# Reshaping a minibinder against a DUF4180 protein

Our target was a DUF4180 domain-containing protein from Actinomycetota, possibly just one domain of it: MDTGTRVEDRHGLRLLRLDGRTTVVATSDDVSDLVGGAWAAGADVVVVPVEGVAPAFFDLRSGLAGDVLQKVTNYHVVLAVLGDVSALTAASTSLRDLVRETDRGVHAWFVPDDAALDERLQRLAASRAARG

We started from this 67-residue minibinder: MSERLERYIRRLSERIRERAERNGTRIDREAFDEVLAVAEEYRRNPEEAERLFRRIRDMLLDILAAV

The predicted pose of the binder on its target:
């Protein structure tokens, strides 16, 4: 837990929230750091502001988005990208398709604001309580 | 001081054990022994701390993924 990272609890879930003042998802190694940090902190969800995600993530030719999604799935971590991506999805059909597909998944969320984040957190918490 | 690393290893080890117990899966004990060996190298080589930390992180994540 370092500068620019906050831990908060909502709905019985622990969030590792980054502030996005620096790019925190720029390489596959950065994702390994986030995942390891989440597990070390006991966090259920890592929240990254869209400002903290390198532009290469949104250019699907870079492969970064694929690397990120594979790692969060493999290591059983939820990654929530917080912020408005509508301009990016308007400019890229492949990104729009990716966002739509991840919305059906479990390990990655694109949420435009805190209200949407809270709604997804409530769904995750309910799902875990039912698994009991 | 390697307190950060020791805490990191302890916490991930706890999560791995909890998950393996919940899933009824086996923990790769040989891989854990290797983690401890690299942690010893870390203590003796503080000038390589970042590289060795990343190696330990990746080894623990691989163990976690298998349980």
């Amino acid at each position: 837990m370092d500068t620019g990272t906050r831990v908060e609890d909502r709905h019985g879930l622990r969030l590792l929230r980054l502030d996005g003042r620096t790019t925190v998802v720029a390489t596959s190694d950065d994702v390994s750091d986030l995942v390891g940090g989440a597990w070390a902190a006991g966090a259920d969800v890592v929240v990254v502001p869209v400002e903290g995600v390198a532009p290469a993530f949104f250019d699907l030719r870079s492969g970064l988005a694929g690397d990120v999604l594979q790692k969060v799935t493999n290591y059983h971590v939820v990654l929530a990208v917080l912020g408005d991506v509508s301009a990016l999805t308007a400019a890229s059909t492949s990104l729009r398709d990716l966002v739509r597909e991840t919305d059906r998944g479990v390990h990655a969320w694109f949420v435009p604001d805190d209200a949407a984040l809270d709604e997804r957190l409530q769904r995750l918490a309910a799902s875990r309580a039912a698994r009991g | 001081m390697s307190e950060r690393l020791e805490r990191y290893i302890r916490r991930l080890s706890e999560r791995i054990r909890e998950r393996a117990e919940r899933n009824g899966t086996r923990i790769d004990r040989e891989a854990f022994d290797e983690v401890l060996a690299v942690a010893e190298e870390y203590r003796r080589n503080p000038e390589e701390a970042e590289r060795l930390f990343r190696r330990i992180r990746d080894m623990l994540l691989d163990i976690l993924a298998a349980v």

The site centred on a target helix bearing acidic D29 and D33, small S32, G36 and A40, and aromatic W39, with Y75 and H76 nearby. The binder's first helix offered Y8, R11, L12, R15 and R19, and its third offered R54, R57, L61, D62, L64 and A65.

All structures and binding effects here came from computation, not measurement. Each variant was compared with the parent sequence, meaning the best design up to then. Replacements always refer to the binder.

## R11E and L64D

R11E with L64D sharply impaired predicted binding. R11 had rested against target A40 and L64 against W39, but the variant had no reliable bound structure. Burying a carboxylate beside a tryptophan is a plausible cost. The parent sequence stayed.

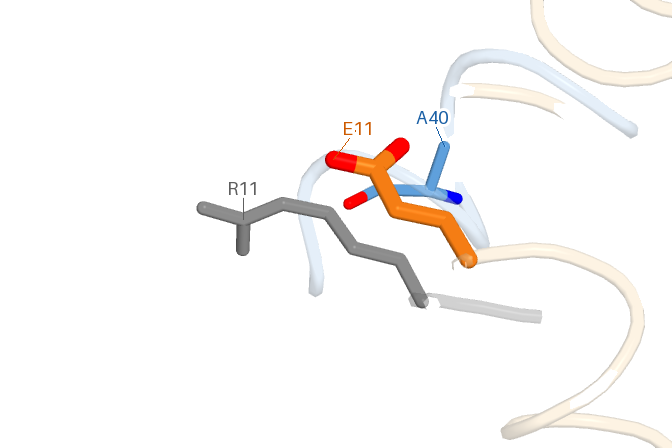
R11E by target A40, overlaid on the earlier pose, with the old side chain gray, the new one orange and the target blue. In every panel, a dashed line is a polar contact in that particular model; the text goes by what most predictions agree on, which may be fewer bonds.

## T25G and R57L

Swapped into the parent sequence, T25G and R57L greatly weakened modelled binding. Loop residue T25 had made no lasting contact, whereas R57 had formed salt bridges with target D29 and D33. Leucine cannot pair with those acids, which may explain why no convincing complex emerged.

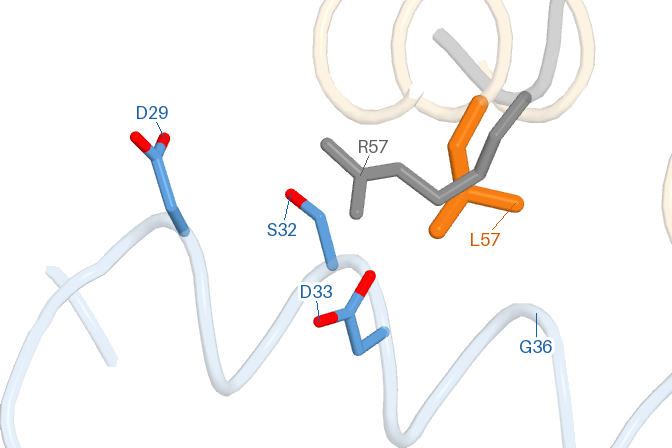
R57L near target D29, S32, D33 and G36.

## L61K and L64V

When L61K and L64V were introduced, predicted binding fell steeply, leaving the placement uncertain. L61 had nestled among target S32, V35 and Y75. Lysine would bring charge into that largely nonpolar patch, while the shorter valine might fall short of W39.

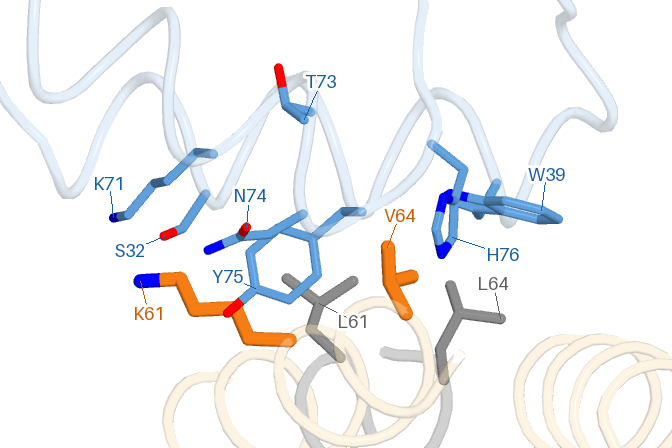
L61K and L64V overlaid on the earlier pose, near target S32, W39, Y75 and H76.

## E6D and R11E

E6D with R11E lowered predicted binding, and the parent sequence stood. Position 6 stayed off the interface, and E11 still touched target A40. Elsewhere, binder R57 lost its salt bridge to D33, a change the local contacts did not explain.

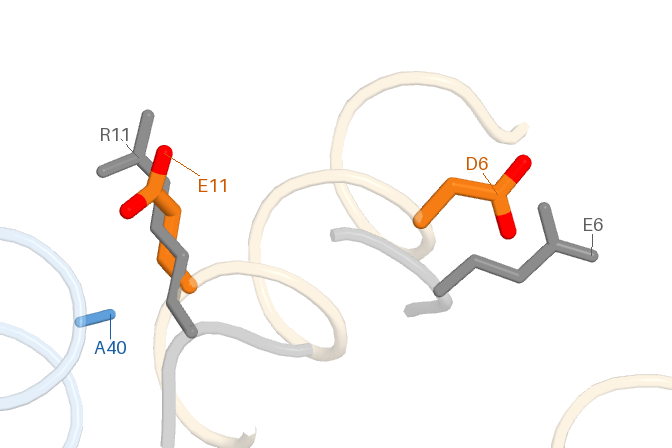
R11E and E6D, with target A40.

## R54E and L64F

In the parent sequence, R54E and L64F caused a large computed loss, with no dependable docking. R54 had paired with target D29, so glutamate probably turned attraction into repulsion. Phenylalanine may also have crowded W39, where leucine had fitted.

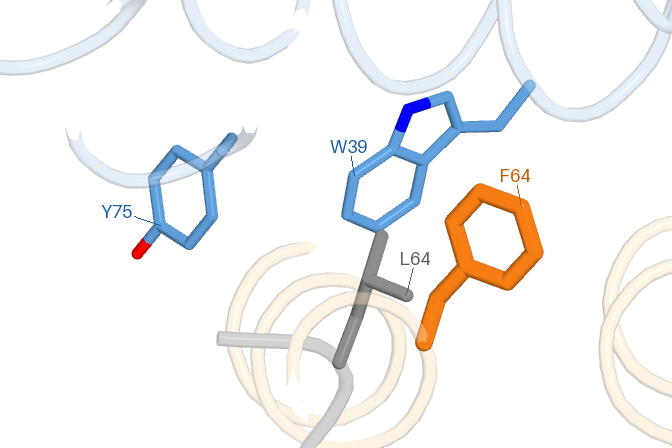
L64F beside target W39 and Y75.

## L12D and L64K

With L12D and L64K in place, predicted binding declined severely, and the binder found no settled position. Both leucines had covered target W39, and L12 also met A40. Charged groups there would presumably shed water with little in return.

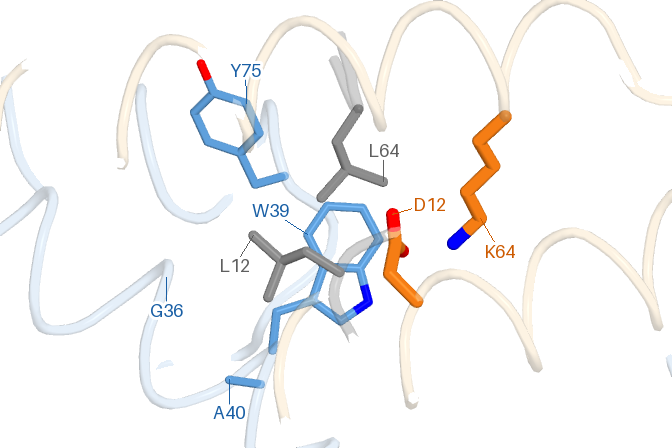
L12D and L64K near target G36, W39, A40 and Y75.

## R19H and L61W

R19H with L61W badly impaired modelled binding and gave no trustworthy complex. R19 had hydrogen-bonded to target H76, and L61 had sat against S32, V35 and Y75. Tryptophan may have been too bulky there, though the pair did not isolate it.

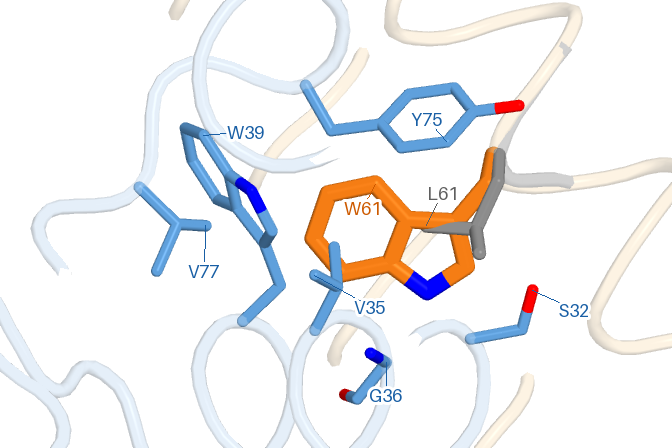
L61W overlaid on the earlier pose, among target S32, V35, W39 and Y75.

## R15N and R19H

Swapped in together, R15N and R19H boosted predicted binding, and this variant became the parent sequence. N15 kept the arginine's hydrogen bond to the backbone of target W39. H19 left H76 and leaned on W39, while binder L64 gained contact with Y75. Shorter side chains may have allowed a closer fit. Since H19 was acceptable here, W looked the likelier trouble in the L61W pair.

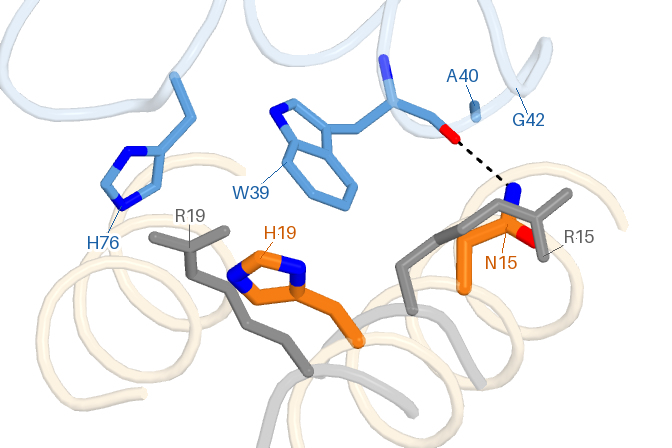
R15N and R19H near target W39, A40, G42 and H76.

## L12E and L61H

When L12E and L61H were introduced, computed binding dropped heavily, and the pose became unreliable. L12 had lain against target W39 and A40, and L61 against S32 and Y75. Making both more polar probably undermined the hydrophobic contact on each helix.

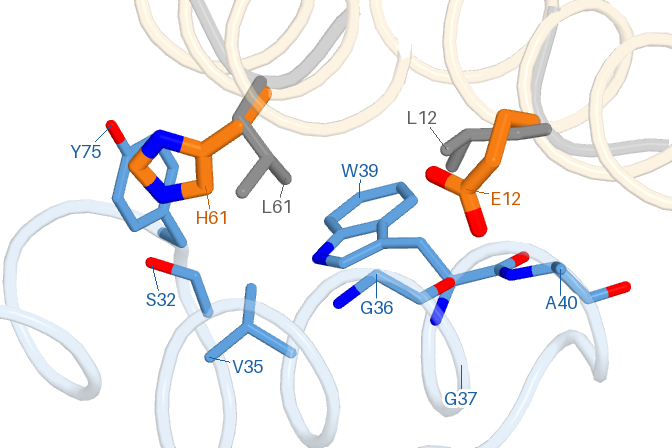
L61H and L12E overlaid on the earlier pose, near target S32, W39, A40 and Y75.

## Y8H and R57N

Y8H with R57N impaired predicted binding, so neither was kept. H8 still touched target G36 but lost A40. N57 traded the salt bridges to D29 and D33 for a hydrogen bond to the S32 backbone. Binder R54 picked up D30 and D33, apparently too little compensation, and binder D58 came close to the like-charged D29.

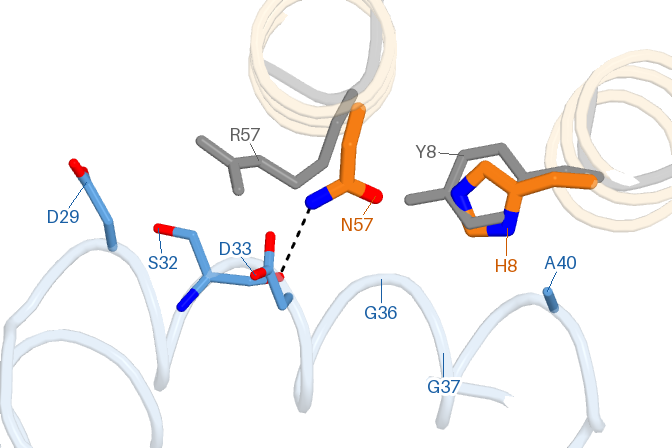
R57N and Y8H near target D29, S32, D33, G36 and A40.

## R54K and D62P

Placed in the parent sequence, R54K and D62P greatly reduced modelled binding. Yet K54 formed a salt bridge with target D29, which R54 had only grazed. P62 lost a faint contact with Y75, and binder L64 left Y75 and made a backbone hydrogen bond to H76. Proline may have distorted the third helix, outweighing the new bridge.

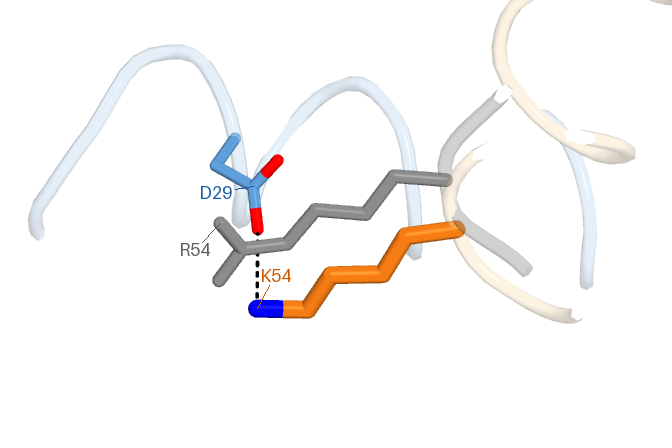
R54K beside target D29.

## E50R and A65L

When E50R and A65L were introduced, predicted binding improved, giving a new parent sequence. E50 had made no lasting contact, but R50 bridged to target D29 and D33. L65 kept the alanine's contact with Y75 and also reached N74. Either the complementary charge or the broader nonpolar surface could have been responsible.

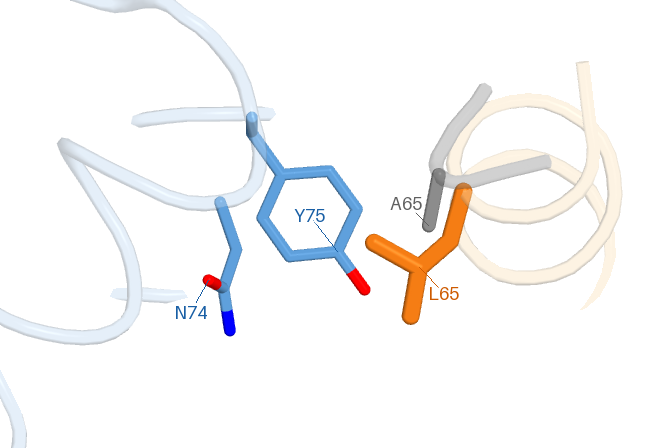
A65L against target N74 and Y75.

## M1S and L12F

M1S with L12F strengthened predicted binding, and both were carried forward. Binder position 1 stayed clear of the target. F12 retained the contacts with target W39 and A40 and added G36. Glycine leaves a helix surface open for a flat ring, so I would suspect F12, although it was not tested alone.

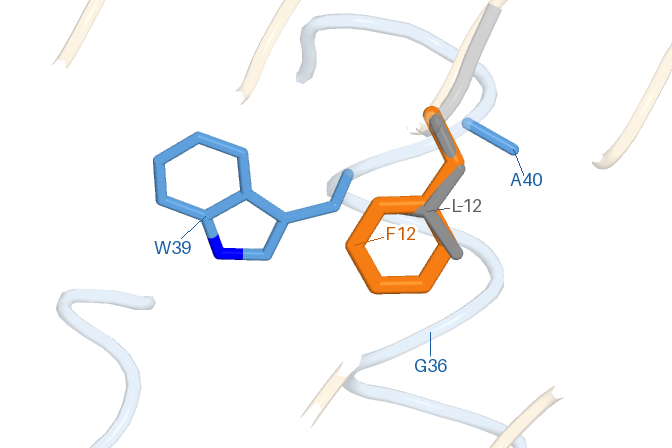
L12F against target G36, W39 and A40.

## R11A and N15Q

Swapped into this parent sequence, R11A and N15Q sharply impaired computed binding. A11 still touched target A40 but lost the arginine's hydrogen bond to its backbone. Q15 touched W39 and G42 but lost the bond to the W39 backbone. Those losses evidently outweighed any relief from removing R11 near the target's positive R14.

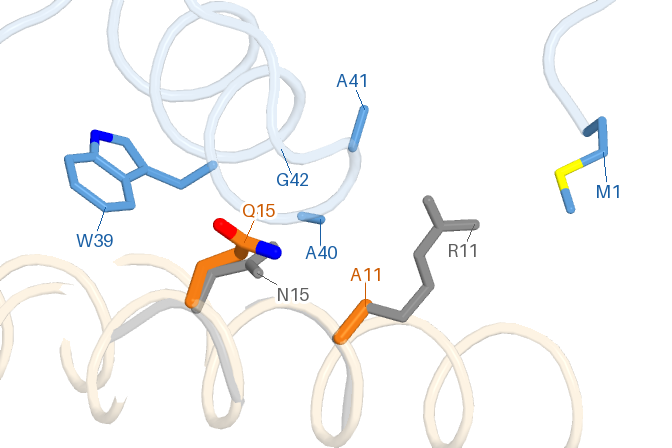
N15Q and R11A near target W39, A40 and G42.

## R11P and F12Y

With R11P and F12Y introduced, predicted binding declined steeply. P11 lost the hydrogen bond and only brushed target A40. Y12 kept G36 and A40 but lost W39, which binder I16 now touched. Proline could have bent the first helix, or tyrosine's hydroxyl could have displaced the ring.

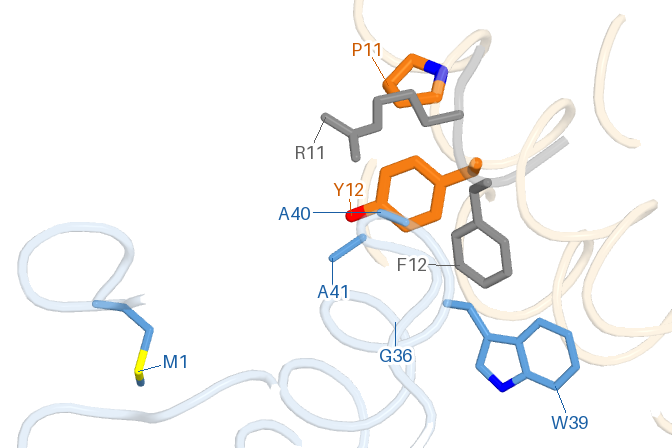
F12Y and R11P near target G36, W39 and A40.

## L64R and L65F

L64R with L65F severely weakened modelled binding, leaving no credible arrangement. L64 had spanned target W39 and Y75, and L65 had covered N74 and Y75. Arginine probably suited that aromatic patch poorly, and phenylalanine may have added crowding.

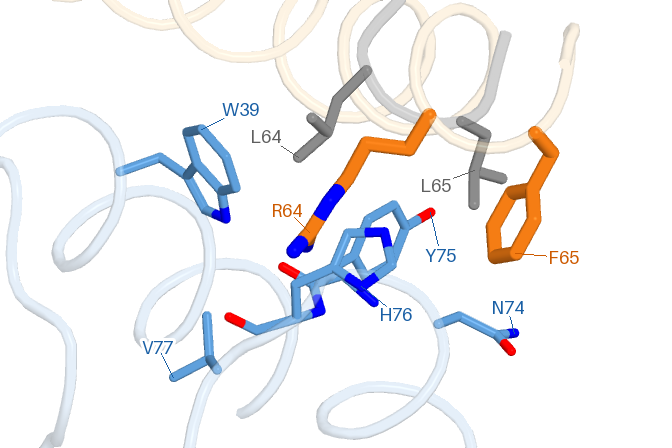
L65F and L64R overlaid on the earlier pose, near target W39, N74 and Y75.

## N15V and R57A

In the parent sequence, N15V and R57A brought a large predicted loss and no well-defined complex. Valine could not supply the side-chain hydrogen bond to the backbone of target W39, nor alanine the salt bridges to D29 and D33. Each helix likely lost a polar anchor.

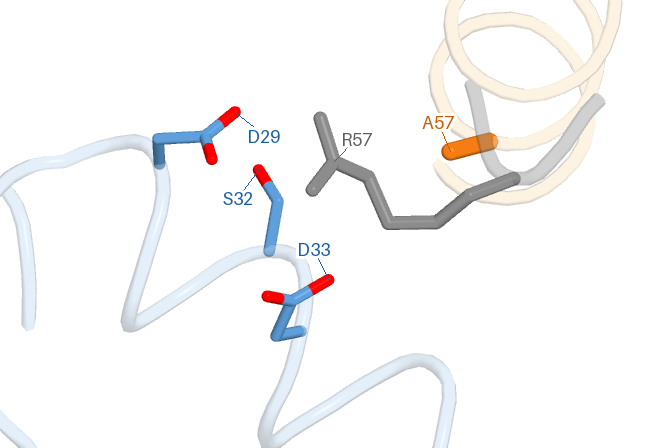
R57A overlaid on the earlier pose, near target D29, S32 and D33.

## R4E and R11G

When R4E and R11G were introduced, predicted binding held roughly steady, and the parent sequence was retained. E4 lost the hydrogen bond to the backbone of target M1, which binder F53 now touched. G11 only skimmed W39 and A40. So R11's hydrogen bond looked dispensable here, pointing toward N15Q in the earlier R11A pair.

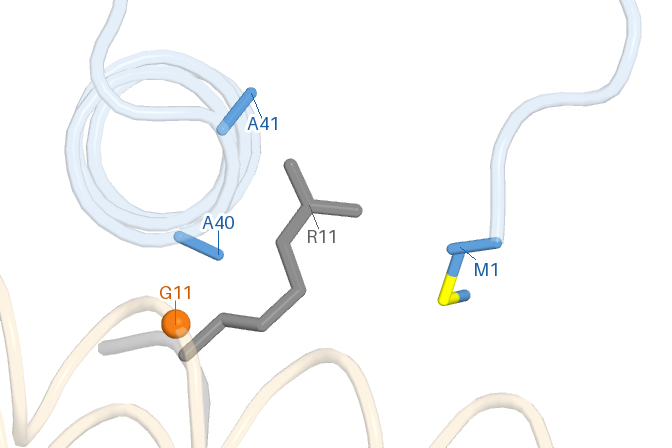
R11G near target M1, A40 and A41.

## N15L and R54V

N15L with R54V greatly impaired computed binding, and the binder could not be placed with confidence. N15 had hydrogen-bonded to the backbone of target W39, and R54 had paired with D29. Nonpolar side chains can do neither, which probably explains the loss.

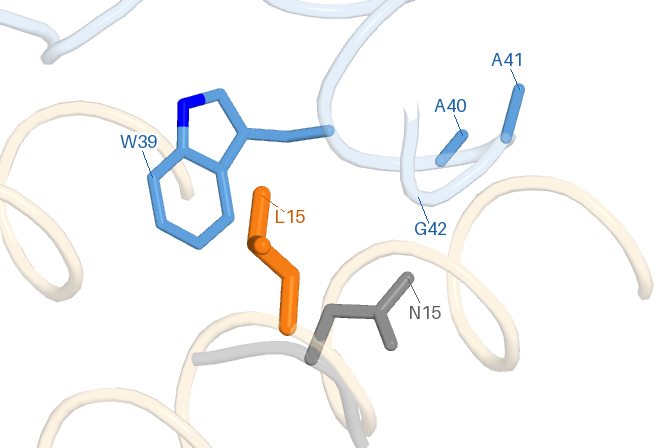
N15L overlaid on the earlier pose, near target W39, A40 and G42.

## What this target wants

The best design carried M1S, L12F, R15N, R19H, E50R and A65L. It had a confidently modelled interface and was predicted to bind far better than the start: SSERLERYIRRFSENIREHAERNGTRIDREAFDEVLAVAEEYRRNPEEARRLFRRIRDMLLDILLAV

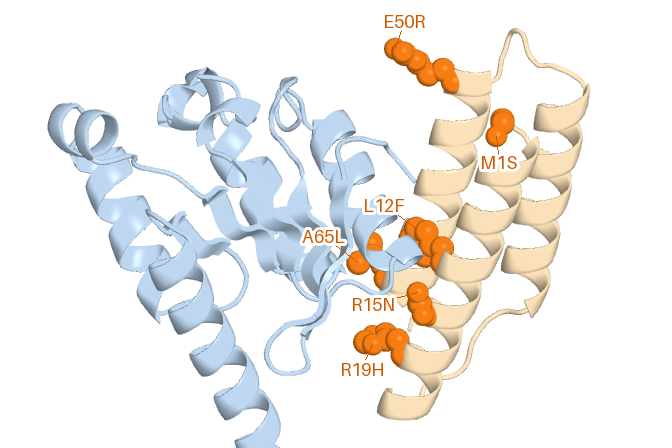
The final complex, with the target pale blue, the binder pale orange and the side chains changed from the start as orange spheres.

The predictions favored a hydrophobic centre. Binder Y8 and F12 covered target G36 and A40, with F12 and H19 meeting W39. Leucines at 61, 64 and 65 gathered around Y75, and L64 also reached W39.

Around that centre, they favored specific polar partners. Asparagine at binder position 15 hydrogen-bonded to the W39 backbone, whereas variants with glutamine, valine or leucine there fared much worse. Arginines at 54 and 57 suited the acidic patch of D29 and D33. R50 was kept too, although its bridges were not evident in the final model. Binder positions 4 and 11 appeared more forgiving.

The predictions argued against charge at binder positions 12, 61 and 64, bulkier rings in place of the third helix's interface leucines, loss of positive charge facing the target's acids, and proline within the binding helices. Because replacements always came in pairs, each of these preferences remains an inference.